Minibinder variants against a Teredinibacter turnerae outer membrane beta-barrel protein

Target, an outer membrane beta-barrel protein from Teredinibacter turnerae: MQVTKIIKFIFLPVALLSMNAFSSEKFVGIDYKYLNYNPVGVHEKISAAAINLEFLFNEYYSTEIYVGSGLNKVNLESELSEIEVDIGLLWGISFKAQYPVSDRFSLYAKAGYNEVTGRAEALDYNISSTDTESDQLYGLGFSFEIKKNNQLYIEYASYIHDSQIEFDGVSIGYKYKI

Starting minibinder: SEEKRRKLKKRLKELKKAHRKAKGAGPKGKEGKERYEDLKRAVWVAKHFINGEPVTPDDIIFFFAHVPKLLQ

The predicted pose of the binder on its target:
Amino acid sequence: MQVTKIIKFIFLPVALLSMNAFSSEKFVGIDYKYLNYNPVGVHEKISAAAINLEFLFNEYYSTEIYVGSGLNKVNLESELSEIEVDIGLLWGISFKAQYPVSDRFSLYAKAGYNEVTGRAEALDYNISSTDTESDQLYGLGFSFEIKKNNQLYIEYASYIHDSQIEFDGVSIGYKYKI
Amino acid sequence: SEEKRRKLKKRLKELKKAHRKAKGAGPKGKEGKERYEDLKRAVWVAKHFINGEPVTPDDIIFFFAHVPKLLQ
């Protein structure tokens, strides 16, 4: 049994309990993500859904965790094979800073770390691969309180940006204060 | 299958030829250097497919969706 797997298994629950203990307000949310997947010469859109937990320390600063999964497969036609592409698990943790523009509107930015699992298969060759990428997460968005304890939000975020992969997009979601 | 493996080997030969041609002519400018690097990556991916060696999802998408444009 690998010691690093045991450490991750124990530290994740402890980290979540600590964030809960230090925060004053908490939100649970769900969103739909419309994502650009842009490897060299290919521009495709993939949908995903995610849930999140936000732990506010004060009116300006919070931490947020999210976990989500792809909602669809994208098929690409090519000369030698049809390619099937999708997203598996994605998750991240971020620090979030918000600015209340008014009683109902807030602007926010976030930065953190996330991992995204991608899958591709060349159907005619039965060649497939699954891999997990990680990168710094950056996001910018705004939220609107539609009624007490209920907020809608829209966000643009970069999940992966390196020389070979761009993975970014828009999310529309809903948060409820618990 | 043997037929699909033959197609991959034919594609590898085409890519090697294009790569040598680009190297010999000397890639120029941003686009010329990018095409040269793409051809180099395409040869690498094709060899991995033929030998059954690990590739990433991006390598699969690149090879099947982008590479045909490099040979045009």
């Amino acid at each position: 049994m690998q010691v690093t797997k045991i450490i991750k298994f124990i530290f994740l629950p402890v980290a979540l309990l600590s964030m809960n203990a230090f925060s004053s307000e908490k939100f649970v949310g769900i969103d739909y993500k419309y994502l650009n997947y842009n490897p060299v010469g290919v521009h495709e859109k993939i949908s995903a859904a995610a849930i999140n937990l936000e732990f506010l320390f004060n009116e300006y600063y919070s931490t947020e965790i999210y976990v989500g999964s792809g909602l669809n497969k994208v098929n690409l036609e090519s000369e030698l094979s049809e390619i099937e592409v999708d997203i598996g698990l994605l998750w991240g943790i971020s620090f979030k800073a918000q600015y209340p523009v008014s009683d109902r509107f807030s602007l926010y930015a976030k930065a953190g770390y996330n991992e995204v699992t991608g899958r591709a298969e060349a159907l005619d060759y039965n060649i497939s691969s699954t891999d997990t990428e990680s990168d710094q997460l950056y996001g910018l968005g705004f939220s609107f309180e539609i009624k007490k304890n209920n907020q809608l939000y829209i966000e643009y975020a970069s999940y992966i940006h390196d020389s070979q992969i761009e993975f970014d997009g828009v999310s529309i979601g809903y948060k409820y204060k618990i | 299958s043997e037929e699909k493996r033959r197609k991959l080997k034919k594609r590898l030969k085409e890519l090697k030829k294009a790569h040598r041609k680009a190297k010999g002519a000397g890639p120029k400018g941003k686009e010329g250097k990018e095409r040269y690097e793409d051809l180099k990556r395409a040869v690498w991916v094709a060899k991995h497919f033929i030998n059954g060696e690990p590739v990433t999802p991006d390598d699969i998408i690149f090879f099947f969706a982008h590479v045909p444009k490099l040979l045009q």

All structures and binding effects here were predicted, not measured, and experiments might show something different.

Design 1. The swaps p.Ile61Val and p.Phe64Lys were made in binder helix 3. Ile61 had touched target Tyr37, Pro39, Val42, Val85 and Ala120, and Phe64 had rested among target Leu80, Ser81, Ile83, Ala122 and Tyr125. In this variant, predicted binding was far weaker than in the parent sequence. No reliable pose emerged, but placing a charge in a mostly nonpolar site was a plausible cause.

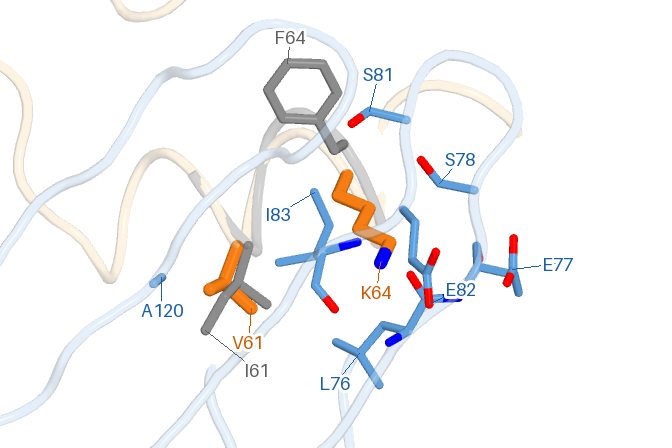
Swaps p.Ile61Val and p.Phe64Lys overlaid on the parent's pose near target Ser78, Ile83 and Ala120, with old side chains gray, new ones orange and target residues blue. The close-ups each come from a single predicted structure, whose polar contacts are dashed; only those that persist from model to model count as bonds in the text.

Design 2. In helix 1, p.Leu8Lys replaced a leucine that lay against target Tyr125. With this swap, binding was expected to be much poorer. The binder could not be placed with confidence; lysine presumably made a worse partner for the aromatic ring.

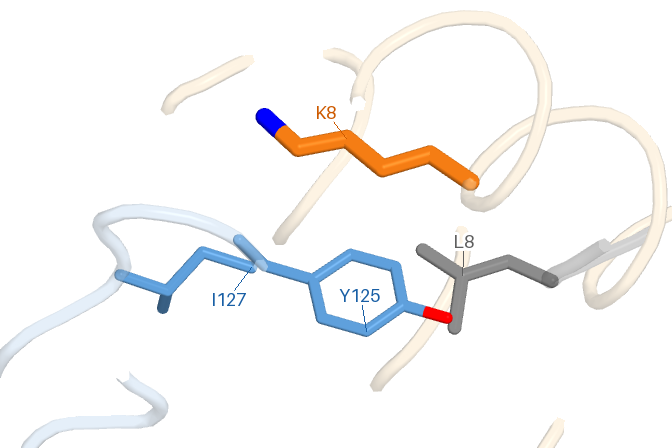
Swap p.Leu8Lys beside target Tyr125 and Ile127.

Design 3. The swap p.Leu8Val changed the same neighbor of target Tyr125, and p.Val55Leu changed a loop residue whose backbone hydrogen-bonded to target Ser129. After both, the binder showed a predicted loss in affinity. Its pose was uncertain. Valine may have reached the tyrosine less well, though neither swap was tested alone.

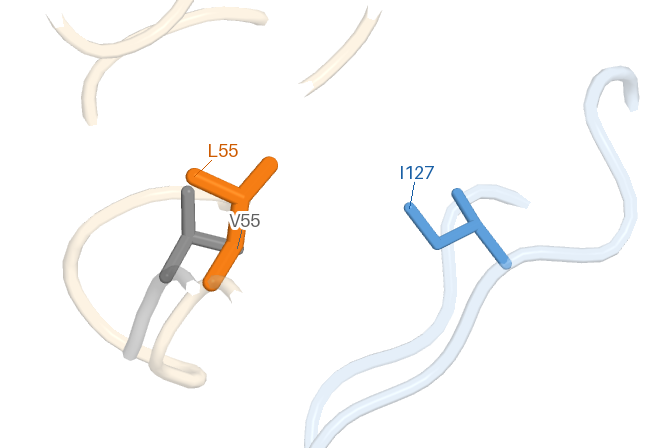
Swap p.Val55Leu near target Ile127.

Design 4. The pair p.Ile61Met and p.Phe64Lys replaced the helix 3 residues that covered the target patches around Val85 and Ile83, respectively. Bearing these swaps, the binder was modelled to bind far less strongly. Again there was no dependable pose. Lys64, shared with design 1, was the likely culprit, but it was never isolated.

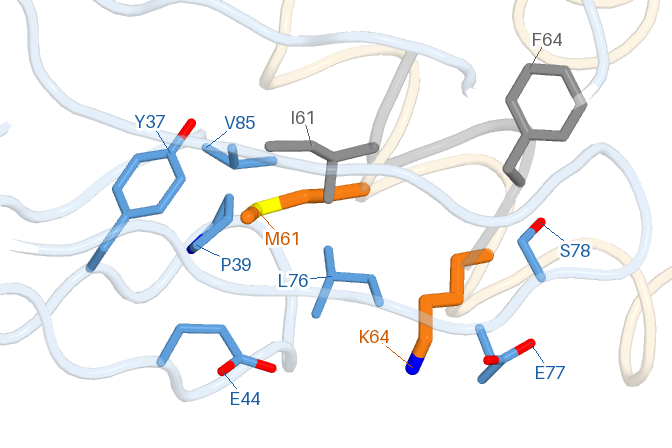
Swaps p.Ile61Met and p.Phe64Lys near target Tyr37, Pro39, Ser78 and Val85.

Design 5. Here p.Lys4Asn in helix 1 accompanied p.Ala65Met in helix 3. Lys4 had touched target Asp124 and Tyr125 and hydrogen-bonded to the Asp124 backbone, while Ala65 had only grazed target Val42. Computed binding was far stronger in this variant, which became the parent sequence. Asn4 kept the hydrogen bond, and Met65 reached target Ile83. Binder His66 gained a hydrogen bond to the backbone of target Val40, and binder Val67 and Pro68 met target Leu80 and Glu79, although binder Arg11 lost its salt bridge to that glutamate. Methionine may have filled empty nonpolar space and seated helix 3 better, but the gain could be credited only to the pair.

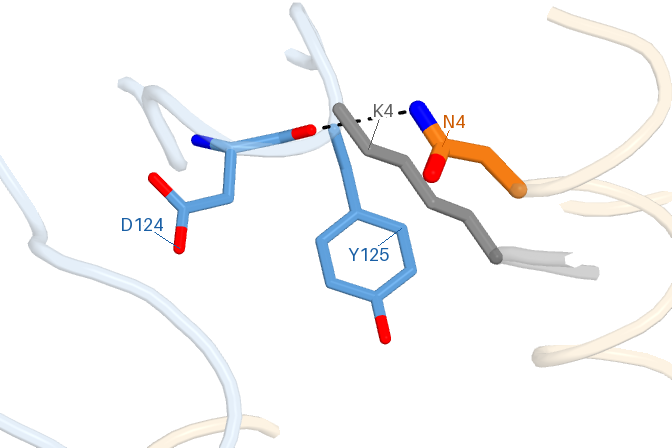
Swap p.Lys4Asn beside target Asp124 and Tyr125.

Design 6. In helix 3, p.Asp58Val replaced an aspartate lying against target Ile165. With this swap, binding was expected to be better, and it was carried forward into the parent sequence. Val58 touched target Val40 as well as Ile165, and binder Arg41 gained a hydrogen bond to target Gln164. These nonpolar neighbors probably suited valine better than a carboxylate, which is costly to strip of water.

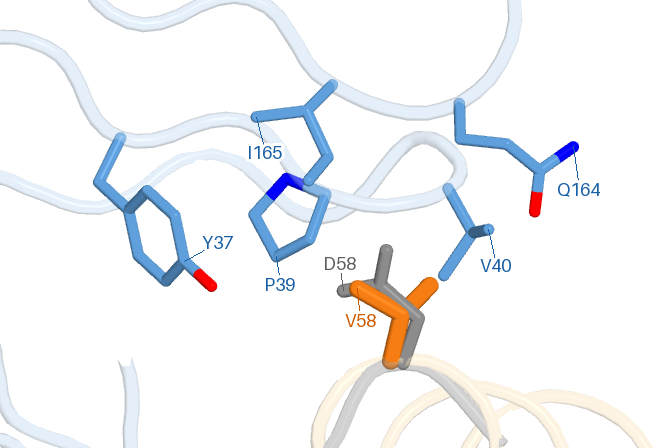
Swap p.Asp58Val among target Tyr37, Val40, Gln164 and Ile165.

Design 7. The swaps p.Lys7Leu and p.Leu8Tyr altered adjacent helix 1 residues that both touched target Tyr125. Afterward, the binder showed a large predicted loss in affinity relative to the parent sequence. Both new residues still met Tyr125, and Tyr8 also reached target Ile127, but binder Asn4 lost its hydrogen bond to target Asp124. The bulkier ring may have nudged the helix out of place.

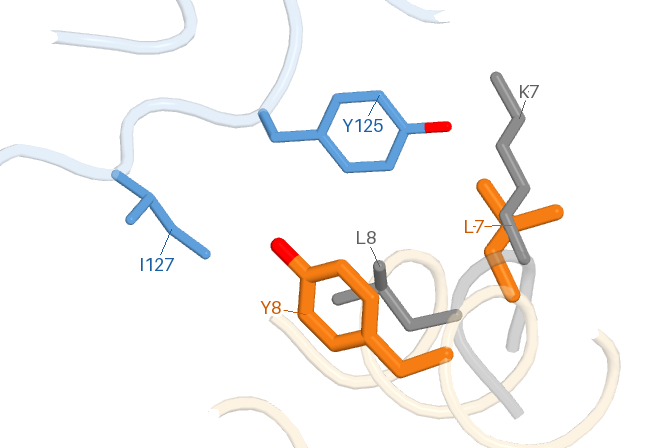
Swaps p.Lys7Leu and p.Leu8Tyr beside target Tyr125 and Ile127.

Design 8. The loop swap p.Val55Ser came with p.Pro57Trp in helix 3. The Val55 backbone had bonded to target Ser129, and Pro57 had lain across the target strands at Gly118 to Ala120 and Ser129 to Asp131. Bearing both, the binder was predicted to bind less strongly. Ser55 kept the backbone bond, and Trp57 spread to target Tyr37 and Phe167 and hydrogen-bonded to target Asp131 and Glu133. However, binder Ile61 and Met65 both left target Val42, suggesting that the large ring won its contacts at the expense of the rest of the helix.

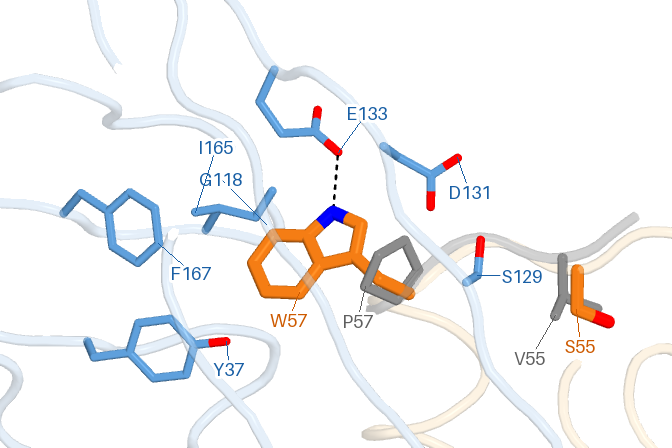
Swaps p.Val55Ser and p.Pro57Trp near target Tyr37, Ser129, Asp131 and Glu133.

Design 9. In helix 2, p.Phe49Lys removed a ring that rested on target Ile127. In this variant, modelled binding was much weaker than in the parent sequence. Lys49 still touched Ile127, but binder Asn4 lost its hydrogen bond and binder Ile61 parted from target Val42. A charged side chain probably made poor cover for the isoleucine.

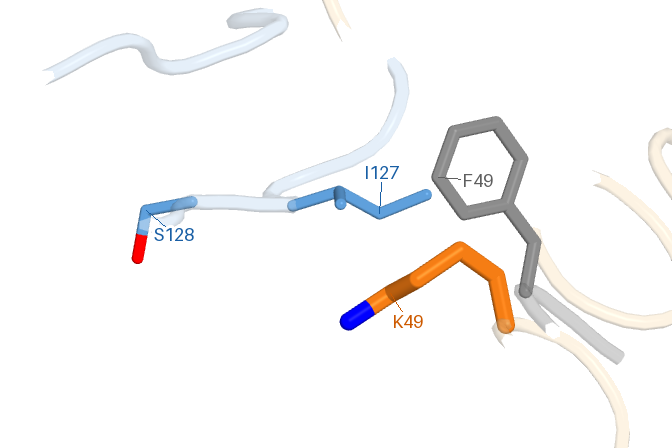
Swap p.Phe49Lys beside target Ile127 and Ser128.

Design 10. The swaps p.Ile61Val and p.Phe62Tyr fell in helix 3, where Ile61 had contacted target Pro39, Val42, Val85 and Ala120, and Phe62 had just brushed target Val40. With these, binding was expected to be far poorer. Tyr62 settled against Val40, but Val61 touched only target Leu76. The shorter side chain likely left its hydrophobic patch underfilled, although the tyrosine could also have contributed.

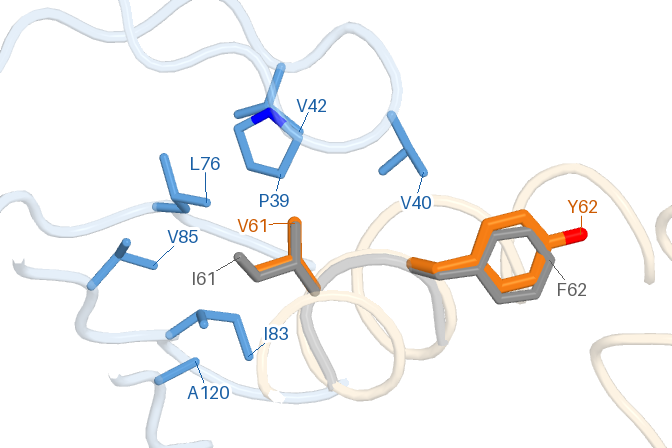
Swaps p.Ile61Val and p.Phe62Tyr among target Pro39, Val40, Leu76 and Val85.

Design 11. Also in helix 3, p.Phe64Ile was paired with p.His66Gly. Phe64 had occupied the site lined by target Leu80, Ile83 and Tyr125, and His66 had hydrogen-bonded to the backbone of target Val40. After these swaps, computed affinity fell sharply. Ile64 kept the same neighbors, whereas Gly66 made no lasting contact with the target. The missing hydrogen bond, glycine's tendency to loosen helices and the loss of the aromatic ring were all possible causes.

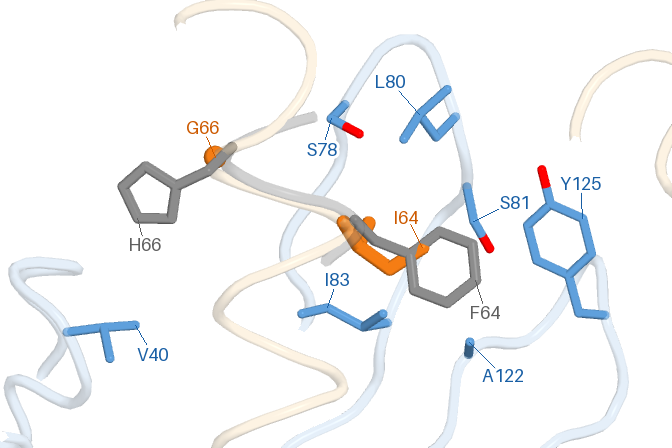
Swaps p.Phe64Ile and p.His66Gly near target Val40, Leu80, Ile83 and Tyr125.

Design 12. The swap p.Phe49Trp enlarged the helix 2 ring that lay on target Ile127. Bearing it, the binder was predicted to bind much less strongly. Trp49 still touched Ile127, and binder Ile61 added a contact with target Val40, so the contacts did not explain the drop. Tryptophan may simply have been too bulky.

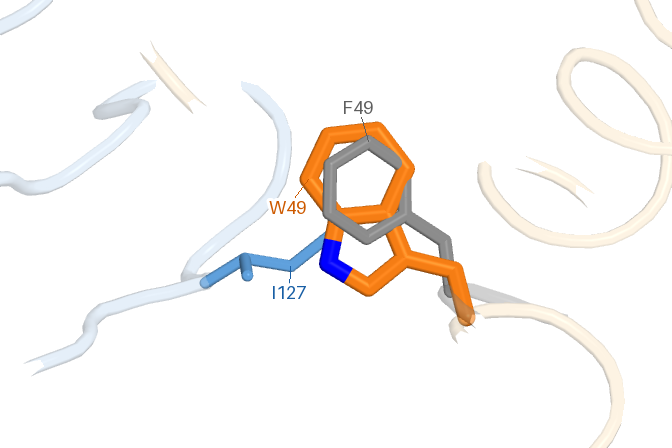
Swap p.Phe49Trp beside target Ile127.

Design 13. Helix 3 received p.Pro57Thr and p.Met65Val. Pro57 had spanned the target strands around Arg119 and Thr130, and Met65 had touched target Val42, Leu76 and Ile83. In this variant, predicted binding was weaker than in the parent sequence. Thr57 hydrogen-bonded to target Asp131 but covered less of the strands, and Val65 retained only Val42. The new polar bonds apparently did not make up for the reduced packing.

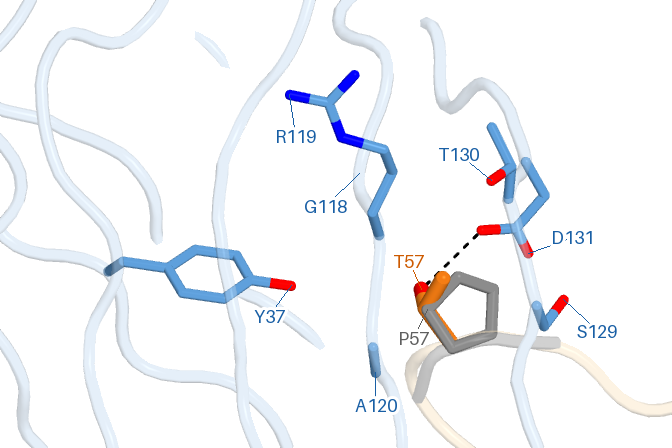
Swap p.Pro57Thr near target Arg119, Ala120, Ser129 and Asp131.

Design 14. The swap p.Lys7Trp in helix 1 joined p.Pro68Arg in helix 3. Lys7 had leaned on target Tyr125, and Pro68 on target Glu79 and Leu80. With both made, binding was expected to be much poorer. Arg68 formed a salt bridge with Glu79 but left Leu80. Trp7 touched Leu80 and Tyr125, while binder Leu8 lost its hold on that tyrosine. Tryptophan may have crowded out the leucine, a cost the salt bridge seemingly could not offset.

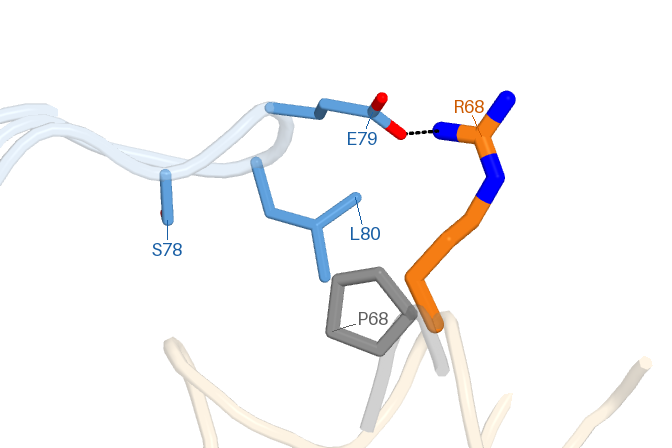
Swap p.Pro68Arg beside target Ser78, Glu79 and Leu80.

Design 15. In helix 1, p.Asn4Val replaced the asparagine that bonded to the backbone of target Asp124 and touched target Tyr125. After this swap, predicted affinity was about level with that of the parent sequence, which was retained. Val4 kept the tyrosine contact without the hydrogen bond. That bond therefore seemed to matter little, hinting that its loss was not the main problem in designs 7 and 9.

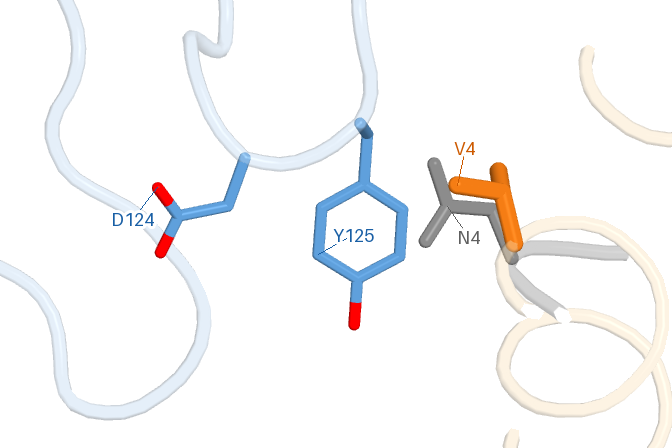
Swap p.Asn4Val beside target Asp124 and Tyr125.

Design 16. The swap p.Phe49Leu put an aliphatic side chain in place of the helix 2 ring on target Ile127. Bearing it, the binder was modelled to bind with roughly unchanged strength, and the swap was not carried forward. Leu49 kept the Ile127 contact, though binder Asn4 lost its hydrogen bond. Taken with the lysine and tryptophan variants, this suggested that position 49 needed a moderately sized hydrophobic residue, aromatic or not.

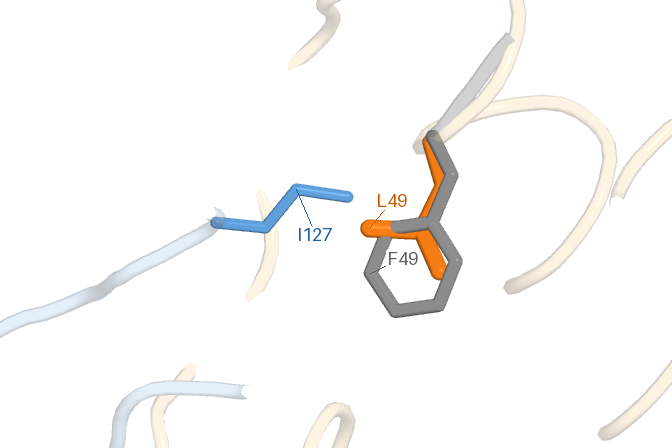
Swap p.Phe49Leu beside target Ile127.

Design 17. The loop swap p.Val55Ala was combined with p.Phe64Gly in helix 3. The backbones of Val55 and Phe64 had bonded to target Ser129 and Ser78, respectively, and the ring had sat among target Leu80, Ile83, Ala122 and Tyr125. In this variant, computed binding was far weaker. Both backbone bonds survived, but all packing at position 64 vanished, and binder Met65 lost target Ile83. The emptied hydrophobic site was the likeliest cause, though the swaps were not separated.

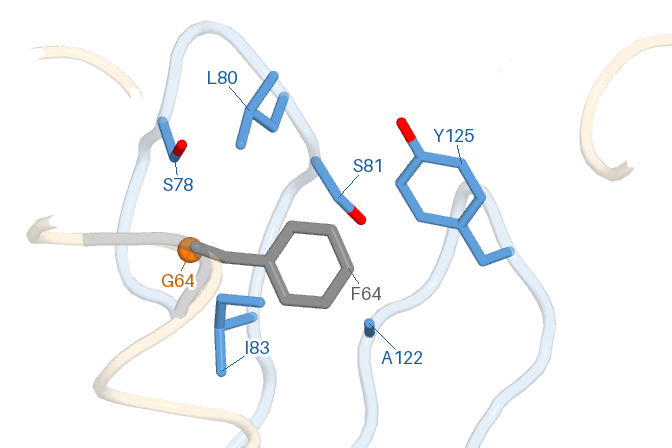
Swap p.Phe64Gly among target Ser78, Leu80, Ile83, Ala122 and Tyr125.

Design 6 ranked best overall. It carried p.Lys4Asn, p.Asp58Val and p.Ala65Met, had a confidently modelled interface, and was predicted to bind far better than the starting minibinder.

Its sequence: SEENRRKLKKRLKELKKAHRKAKGAGPKGKEGKERYEDLKRAVWVAKHFINGEPVTPVDIIFFFMHVPKLLQ

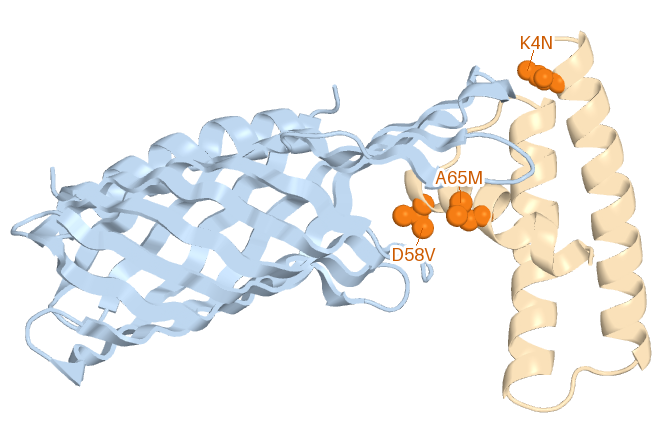
The whole final complex, with the target pale blue, the binder pale orange and the side chains from p.Lys4Asn, p.Asp58Val and p.Ala65Met as orange spheres.

Against this target, the predictions favored a closely fitted nonpolar face on binder helix 3. That meant a compact Pro57 on the target strands, Val58 between target Val40 and Ile165, Ile61 on the patch around target Val85, Phe64 among target Leu80, Ile83 and Tyr125, and a long Met65 reaching target Leu76 and Ile83. Of these, only position 58 was tested alone. Binder Ile60 lay on target Ala120 and Ile127 but was never varied.

Around that core, the predictions favored leucine at binder position 8 against target Tyr125, and phenylalanine or leucine at position 49 against target Ile127. Binder His66 and the Val55 backbone supplied hydrogen bonds, while position 4 accepted either asparagine or valine. The predictions disfavored designs with lysine at positions 8, 49 or 64, larger aromatic residues at 7, 8, 49 or 57, or smaller side chains at 8, 61, 64, 65 or 66. Added hydrogen bonds and salt bridges did not improve predicted binding when the existing nonpolar packing was disturbed.